Q: How can a small protein grip a surface where a cluster of arginines sits beside exposed hydrophobic side chains and a few glutamates? That is the problem posed by this site on a type II toxin-antitoxin system VapC family toxin from Brevundimonas sp.

The target sequence: MSDYLDASALVSVLLGEPTSRAVRAHLRLGSAEPIISSFGVGECSAAIAGLVVMGRKTESEAVALLTALDEWVATSATLGPIRDSDITEANRIVRRFDLKLRLPDAIHVATARRMNARLITLDRRMAAAANALGIACINPTEISV

The starting binder, with 73 residues and two helices: RRRELTPEEKEEILEELEEEDKLFQESDKELEKAYKELKKAPDGPEKDEALANYKVAFAANMIILFAFLRKPQ

This is the structural model for those sequences.
Amino acid sequence: MSDYLDASALVSVLLGEPTSRAVRAHLRLGSAEPIISSFGVGECSAAIAGLVVMGRKTESEAVALLTALDEWVATSATLGPIRDSDITEANRIVRRFDLKLRLPDAIHVATARRMNARLITLDRRMAAAANALGIACINPTEISV
Amino acid sequence: RRRELTPEEKEEILEELEEEDKLFQESDKELEKAYKELKKAPDGPEKDEALANYKVAFAANMIILFAFLRKPQ
């Protein structure tokens, strides 16, 4: 079974956040091939661009981080396409009010389900929704190493 | 794809992660120091030197972040 990473997991590593170690440990100790969707790549790019807009990174710094993202996707992950059916399923998921998901989160859940992949996320709300839907999910920060 | 890791290989990876974290923490402190010096520097040659030092510290920090993304062998 492959691992499907949402943007929160990869952003944690790219920015060297405290949660980075747990994600890096999961990726290196596991045998599963990491998948990131084209939507997830876009979310990582937007997070990096947001740091420039907020004045927390220079453009030069952001270009270096985007280069690291592109290199990782090219050498170390499988890029998975989003399909129209993922958006349709995500729409159904957001209409389940007990899950309290926004559409971007529901797209990840729907896409991971379609790929029969384990969802890897740092977002507790997304993980709870995945569990409620019977979708395999891990938050690396909640696993003993 | 990648075969199952032996316990020895897993321990080596955990040691590498600890080393990476220490290097990143040290690099991050140096980057913060260089940034503070850049903000304090008066315009002119002092600011030019502080900017160069900041760029070196940032490049070092990025080298460690690239290591975070490397694929296991």

A: Arginine has a charged tip and a hydrocarbon stem, so a binder can pair with the charge, lie along the stem, or do both. All structures and effects on binding here are computational predictions, not measurements. Edits always refer to the binder, and each design is compared with the baseline, the best so far.

Q: Binder A67 and F68, in the second helix, make backbone hydrogen bonds to target R28, and F68 lies against target R24. Should we expect A67Y/F68D to improve binding?

A: No, expect a steep decline. The model finds no reliable placement for this design. Aspartate may be a poor substitute for a ring against an arginine stem, or tyrosine may crowd its neighbors.

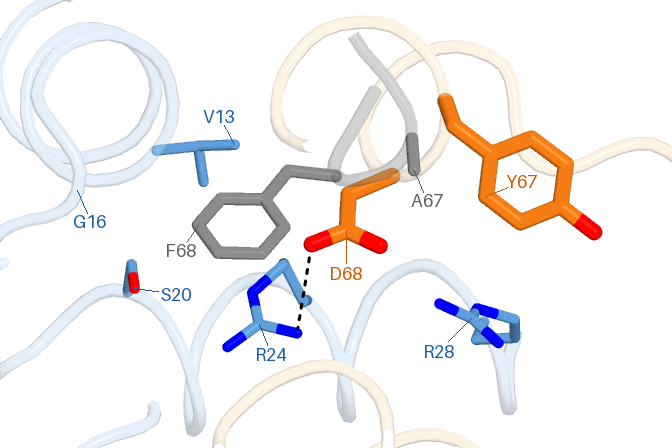
F68D and A67Y near target V13, R24 and R28, with old side chains gray, new ones orange and target residues blue. Only one of the repeated predictions is pictured each time, with dashes for its possible hydrogen bonds; the text goes by what most predictions agree on, which may be fewer bonds.

Q: Binder I13, in the first helix, rests on target R28 and L29, while F68 covers target R24. Is binding preserved in I13A/F68M?

A: Yes, it is predicted to be essentially preserved, and the baseline stays. Binder A13 only grazes target L29, but M68 keeps the R24 contact and the backbone bond to R28. An aromatic ring seems unnecessary at 68.

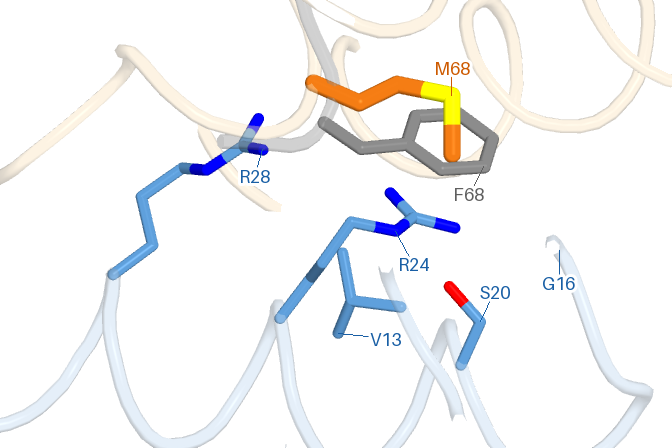
F68M near target V13, R24 and R28.

Q: Binder P72, in the tail, leans on target R28. Should I prioritize P72A?

A: No, predicted binding falls, and the pose becomes uncertain. Proline restricts the backbone, so it may both supply a contact and hold the tail in shape.

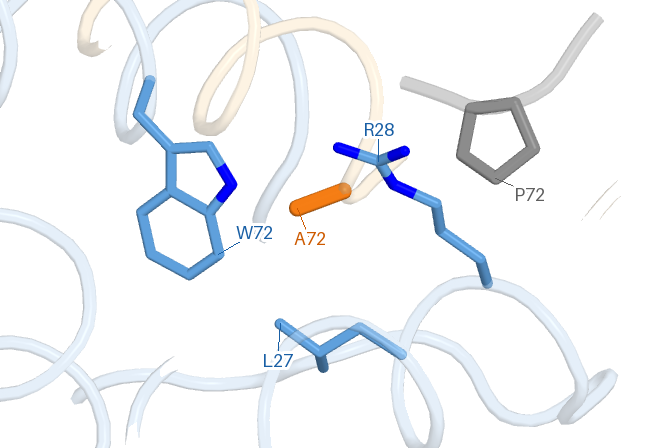
P72A laid onto the earlier design's pose, near target L27, R28 and W72.

Q: Binder L17, in the first helix, nestles against target R24, A25 and R28, while F24 touches target G16 and F68 touches target R24. How should L17E/F24N/F68Q rank?

A: Far below the baseline in predicted binding, with no dependable pose. All three edits trade hydrophobic surface for polar groups, which are costly to bury, though the loss cannot be assigned to any one.

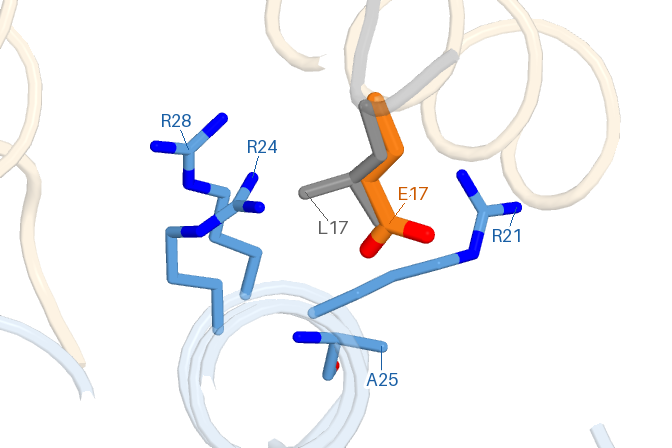
L17E laid onto the earlier design's pose, among target R21, R24, A25 and R28.

Q: Binder F58, in the second helix, lies against target E61, and F68 against target R24. If F58R/F68Y were built, would it beat the baseline?

A: Probably not; it is predicted to fall far short, and its placement is unresolved. Arginine near a glutamate sounds attractive, but proximity does not guarantee a salt bridge. The tyrosine's hydroxyl might also lack room or a partner.

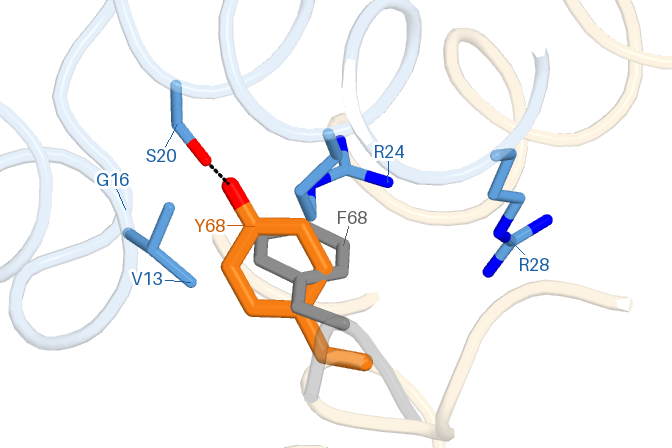
F68Y near target V13, G16 and R24.

Q: Binder R2 hydrogen-bonds to the backbone of target G30, binder L65 skims target V13 through G16 and L65, and binder P72 meets target R28. Would R2Q/L65F/P72L improve things?

A: No, expect much weaker binding. No convincing pose emerges. Losing the proline fits the decline with P72A, and the larger ring at 65 could add crowding.

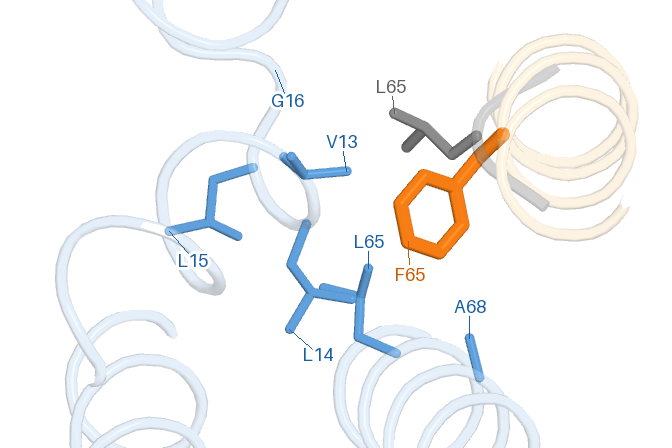
L65F near target V13, L14, L15 and L65.

Q: Binder L14 touches target V145, F58 touches target E61, and binder L65 brushes the patch around target L14. Does binding survive L14I/F58R/L65F?

A: It is predicted to be reduced, with the pose in doubt. F58R and L65F have each appeared in another losing design, which makes both suspect without isolating either.

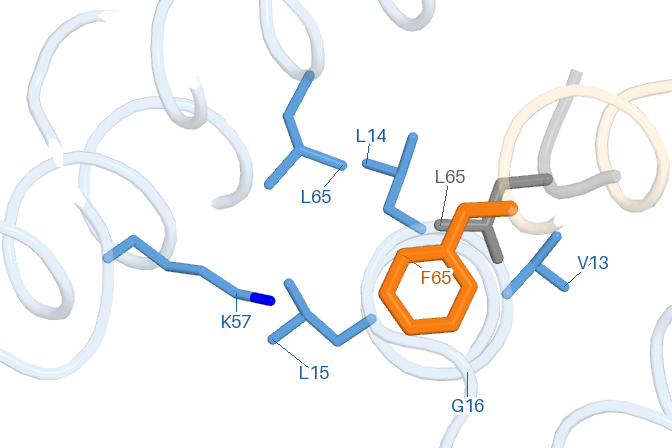
L65F near target L14, L15, K57 and L65.

Q: Binder D21, in the first helix, forms salt bridges with target R21 and R24, while R70 in the tail sits near the like charge of target R28. Is D21E/R70Q worth prioritizing?

A: No, expected binding drops, and the model cannot settle on a placement. Removing a repulsion ought to help, so perhaps glutamate's extra length upsets the salt bridges, or R70 has a role its charge does not reveal.

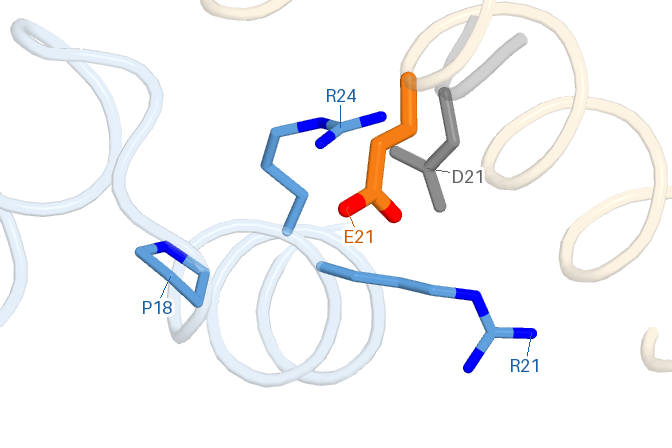
D21E near target P18, R21 and R24.

Q: Binder L17 and F68 both contact target R24, and L17 also reaches target A25 and R28. Where does L17D/F68W rank?

A: Far below the baseline, by prediction, and without a trustworthy pose. An acid at 17 again accompanies a loss despite the surrounding arginines, suggesting that this position needs nonpolar contact. Tryptophan may also be too bulky at 68.

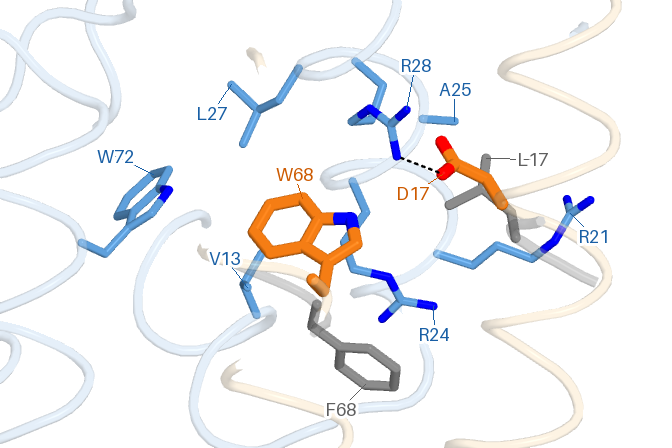
F68W and L17D near target R24, A25, R28 and W72.

Q: Binder F66, in the second helix, rests on target A68. Would F66K beat the baseline?

A: Most likely, yes; predicted binding improves, and F66K becomes the baseline. The lysine has no consistent target partner, so the contacts do not explain the gain. A positive charge may suit the neighborhood of target E71.

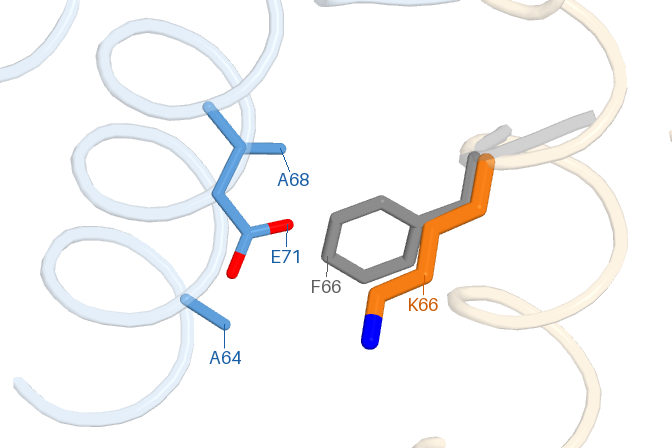
F66K near target A64, A68 and E71.

Q: Binder L14 now just brushes target R21 and L29. Binder L69, ending the second helix, sits against target V13, L14, A68 and W72. Should we expect L14M/L69A to help?

A: No, expect a large decline. Binder M14 reaches target A25 and V145, but A69 is left with only target W72, through contact and a backbone hydrogen bond. Alanine probably leaves the hydrophobic patch underfilled.

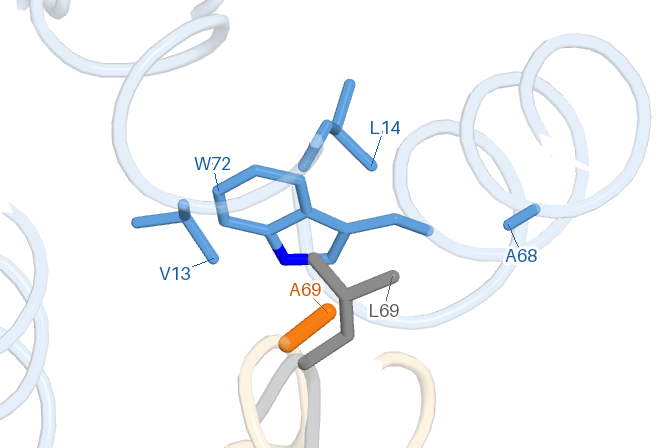
L69A near target V13, L14, A68 and W72.

Q: Binder L17 lies against target R24, A25 and R28, and K71 in the tail has no regular partner. Is binding preserved with L17I/K71V?

A: Preserved and improved, the model predicts, so both edits join the baseline. Binder I17 keeps those contacts and adds a backbone hydrogen bond to target R24, while V71 meets target S76. Binder D21 loses its nonpolar contact with target R21. A snugger fit at 17 or less positive charge near the arginines could account for the gain.

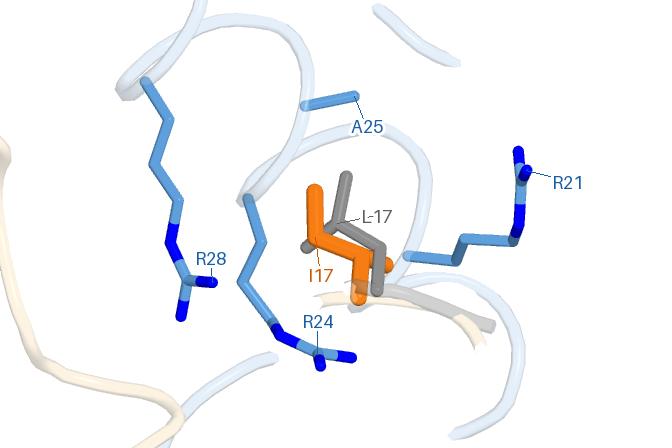
L17I among target R21, R24, A25 and R28.

Q: Binder R1 grazes target S31, binder L14 touches target L29, and F68 lies on target G16 and R24 while bonding to R28 through the backbone. Should I prioritize R1A/L14M/F68E?

A: No, predicted binding falls sharply. Binder A1 meets target A32, M14 meets target A25 and V145, and E68 keeps R24 and R28 but forms no salt bridge. Binder L69 and R70 lose their backbone bonds to target W72 and R28. An unpaired acid may unsettle this stretch, although L14M has also appeared in a loss before.

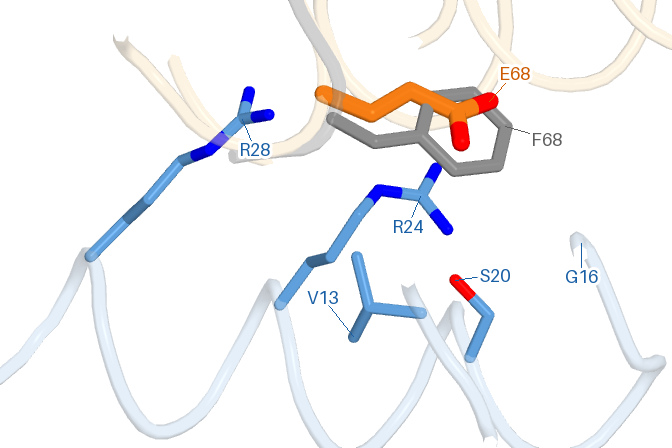
F68E near target G16, R24 and R28.

Q: Binder K10, in the first helix, rests on target L29, and F58 on target E61 and A64. How should K10R/F58I rank?

A: Above the baseline in predicted binding, and both edits carry forward. Binder R10 keeps target L29, while I58 contacts target S60 and E61. Elsewhere, binder I17 reaches target R21, L31 reaches target E61, and K66 forms a salt bridge with target E71, though binder L69 loses target A68. The smaller side chain at 58 may let the helices settle differently.

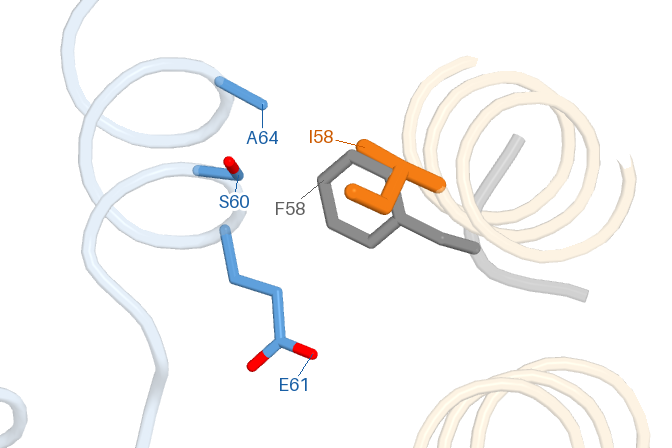
F58I near target S60, E61 and A64.

Q: Binder I17 sits among target R21, R24, A25 and R28, Y35 in the first helix touches target T58, and binder L65 touches target L14. Would I17R/Y35V/L65G outdo the baseline?

A: Probably not; the prediction is far weaker binding, with no clear pose. Arginine at 17 would face like charges, valine shortens the reach at 35, and glycine removes a side chain while loosening a helix. Any could contribute.

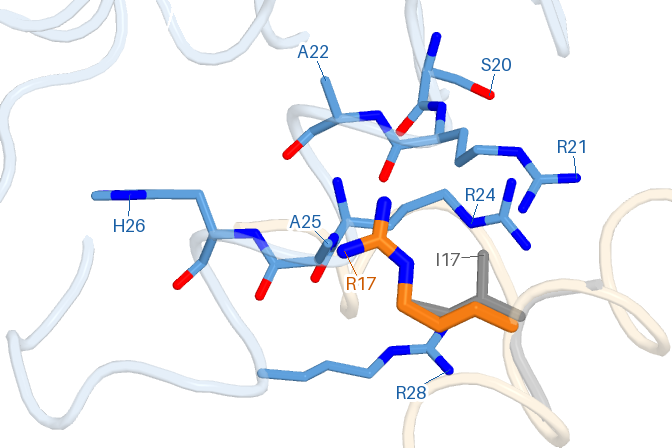
I17R laid onto the earlier design's pose, near target R21, R24, A25 and R28.

Q: In the second helix, binder M62 contacts target A64 and L65, binder L65 contacts target L14, and F68 covers target V13, G16 and R24. Should M62Q/L65V/F68M improve binding?

A: Yes, improvement is expected, and this becomes the baseline. Binder Q62 hydrogen-bonds to the backbone of target A64, V65 touches target L14 and L65, and M68 retains target R24 and the backbone bond to R28. Binder K66 and L69 both gain contact with target A68. Slimmer side chains may seat the helix better, but the edits share the credit.

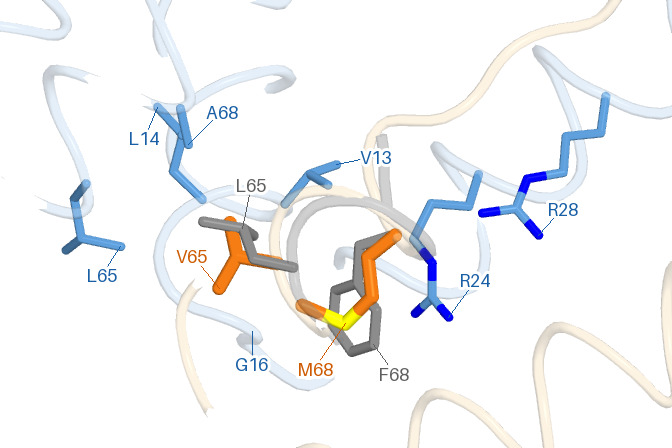
F68M and L65V near target L14, R24, R28 and L65.

Q: Binder E20, in the first helix, forms salt bridges with target R24 and R28. Binder L69 lies against target V13, A68 and W72. Is binding preserved in E20L/L69R?

A: No, it is predicted to be greatly reduced, and the placement is unreliable. Leucine cannot pair with the arginines' charges, and arginine at 69 would bring a charge into a hydrophobic patch.

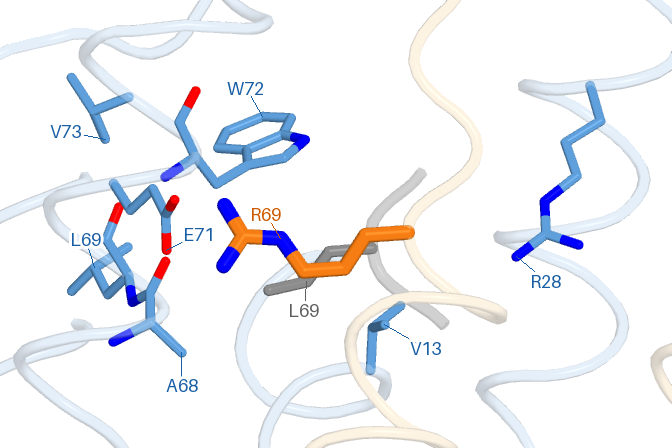
L69R laid onto the earlier design's pose, near target V13, A68 and W72.

Q: Binder E18 has only a glancing contact with target R21, E20 bridges target R24 and R28, and V71 now rests on target L27. Should I prioritize E18A/E20L/V71R?

A: No, predicted binding falls. Binder A18 still grazes target R21, and L20 finds no lasting partner. Binder R71 pairs with target E33 and touches P34, and binder E16 pairs with target R28, but binder A67, M68 and R70 all lose their backbone bonds to R28. The new salt bridges apparently cannot replace that network.

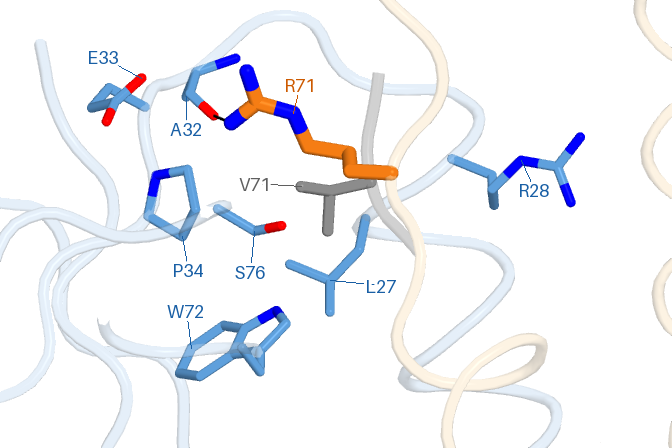
V71R near target L27, R28, E33 and P34.

Q: Which design comes out best overall?

A: The one carrying K10R/L17I/F58I/M62Q/L65V/F66K/F68M/K71V. It is predicted to bind far better than the starting binder, with a confidently modelled interface.

Its sequence: RRRELTPEEREEILEEIEEEDKLFQESDKELEKAYKELKKAPDGPEKDEALANYKVAIAANQIIVKAMLRVPQ

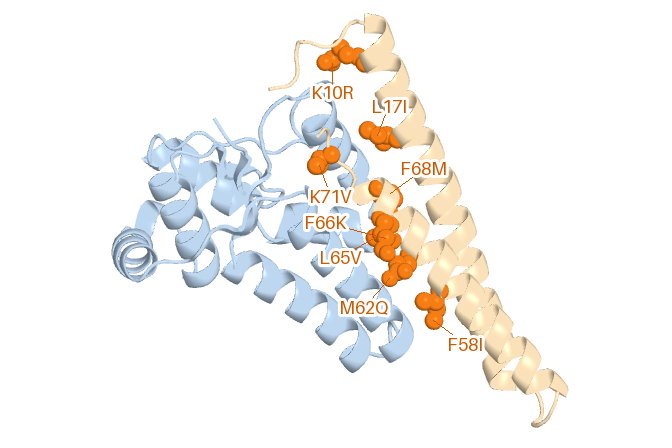
The final complex, with the target pale blue, the binder pale orange and side chains that differ from the start as orange spheres.

Q: What does this target want from a binder?

A: The predictions favor meeting both parts of its arginines. Binder E20 and D21 pair with the charges of target R21, R24 and R28, while hydrophobic I17 and M68 supply nonpolar contact. The backbone of binder A67, M68 and R70 holds target R28, with P72 alongside.

Nearby, they favor leucine at binder 69 against target V13, A68 and W72, and compact nonpolar side chains at binder 58, 65 and 71. Polar groups suit places where they find partners, as binder Q62 does in the backbone of target A64 and K66 in target E71.

They disfavor charges at binder 17, acids or larger rings at 68, phenylalanine or glycine at 65, arginine at 58, a shrunken or charged residue at 69, and loss of E20 or P72. Only F66K and P72A appear as lone edits, so the other preferences are inferences from combinations.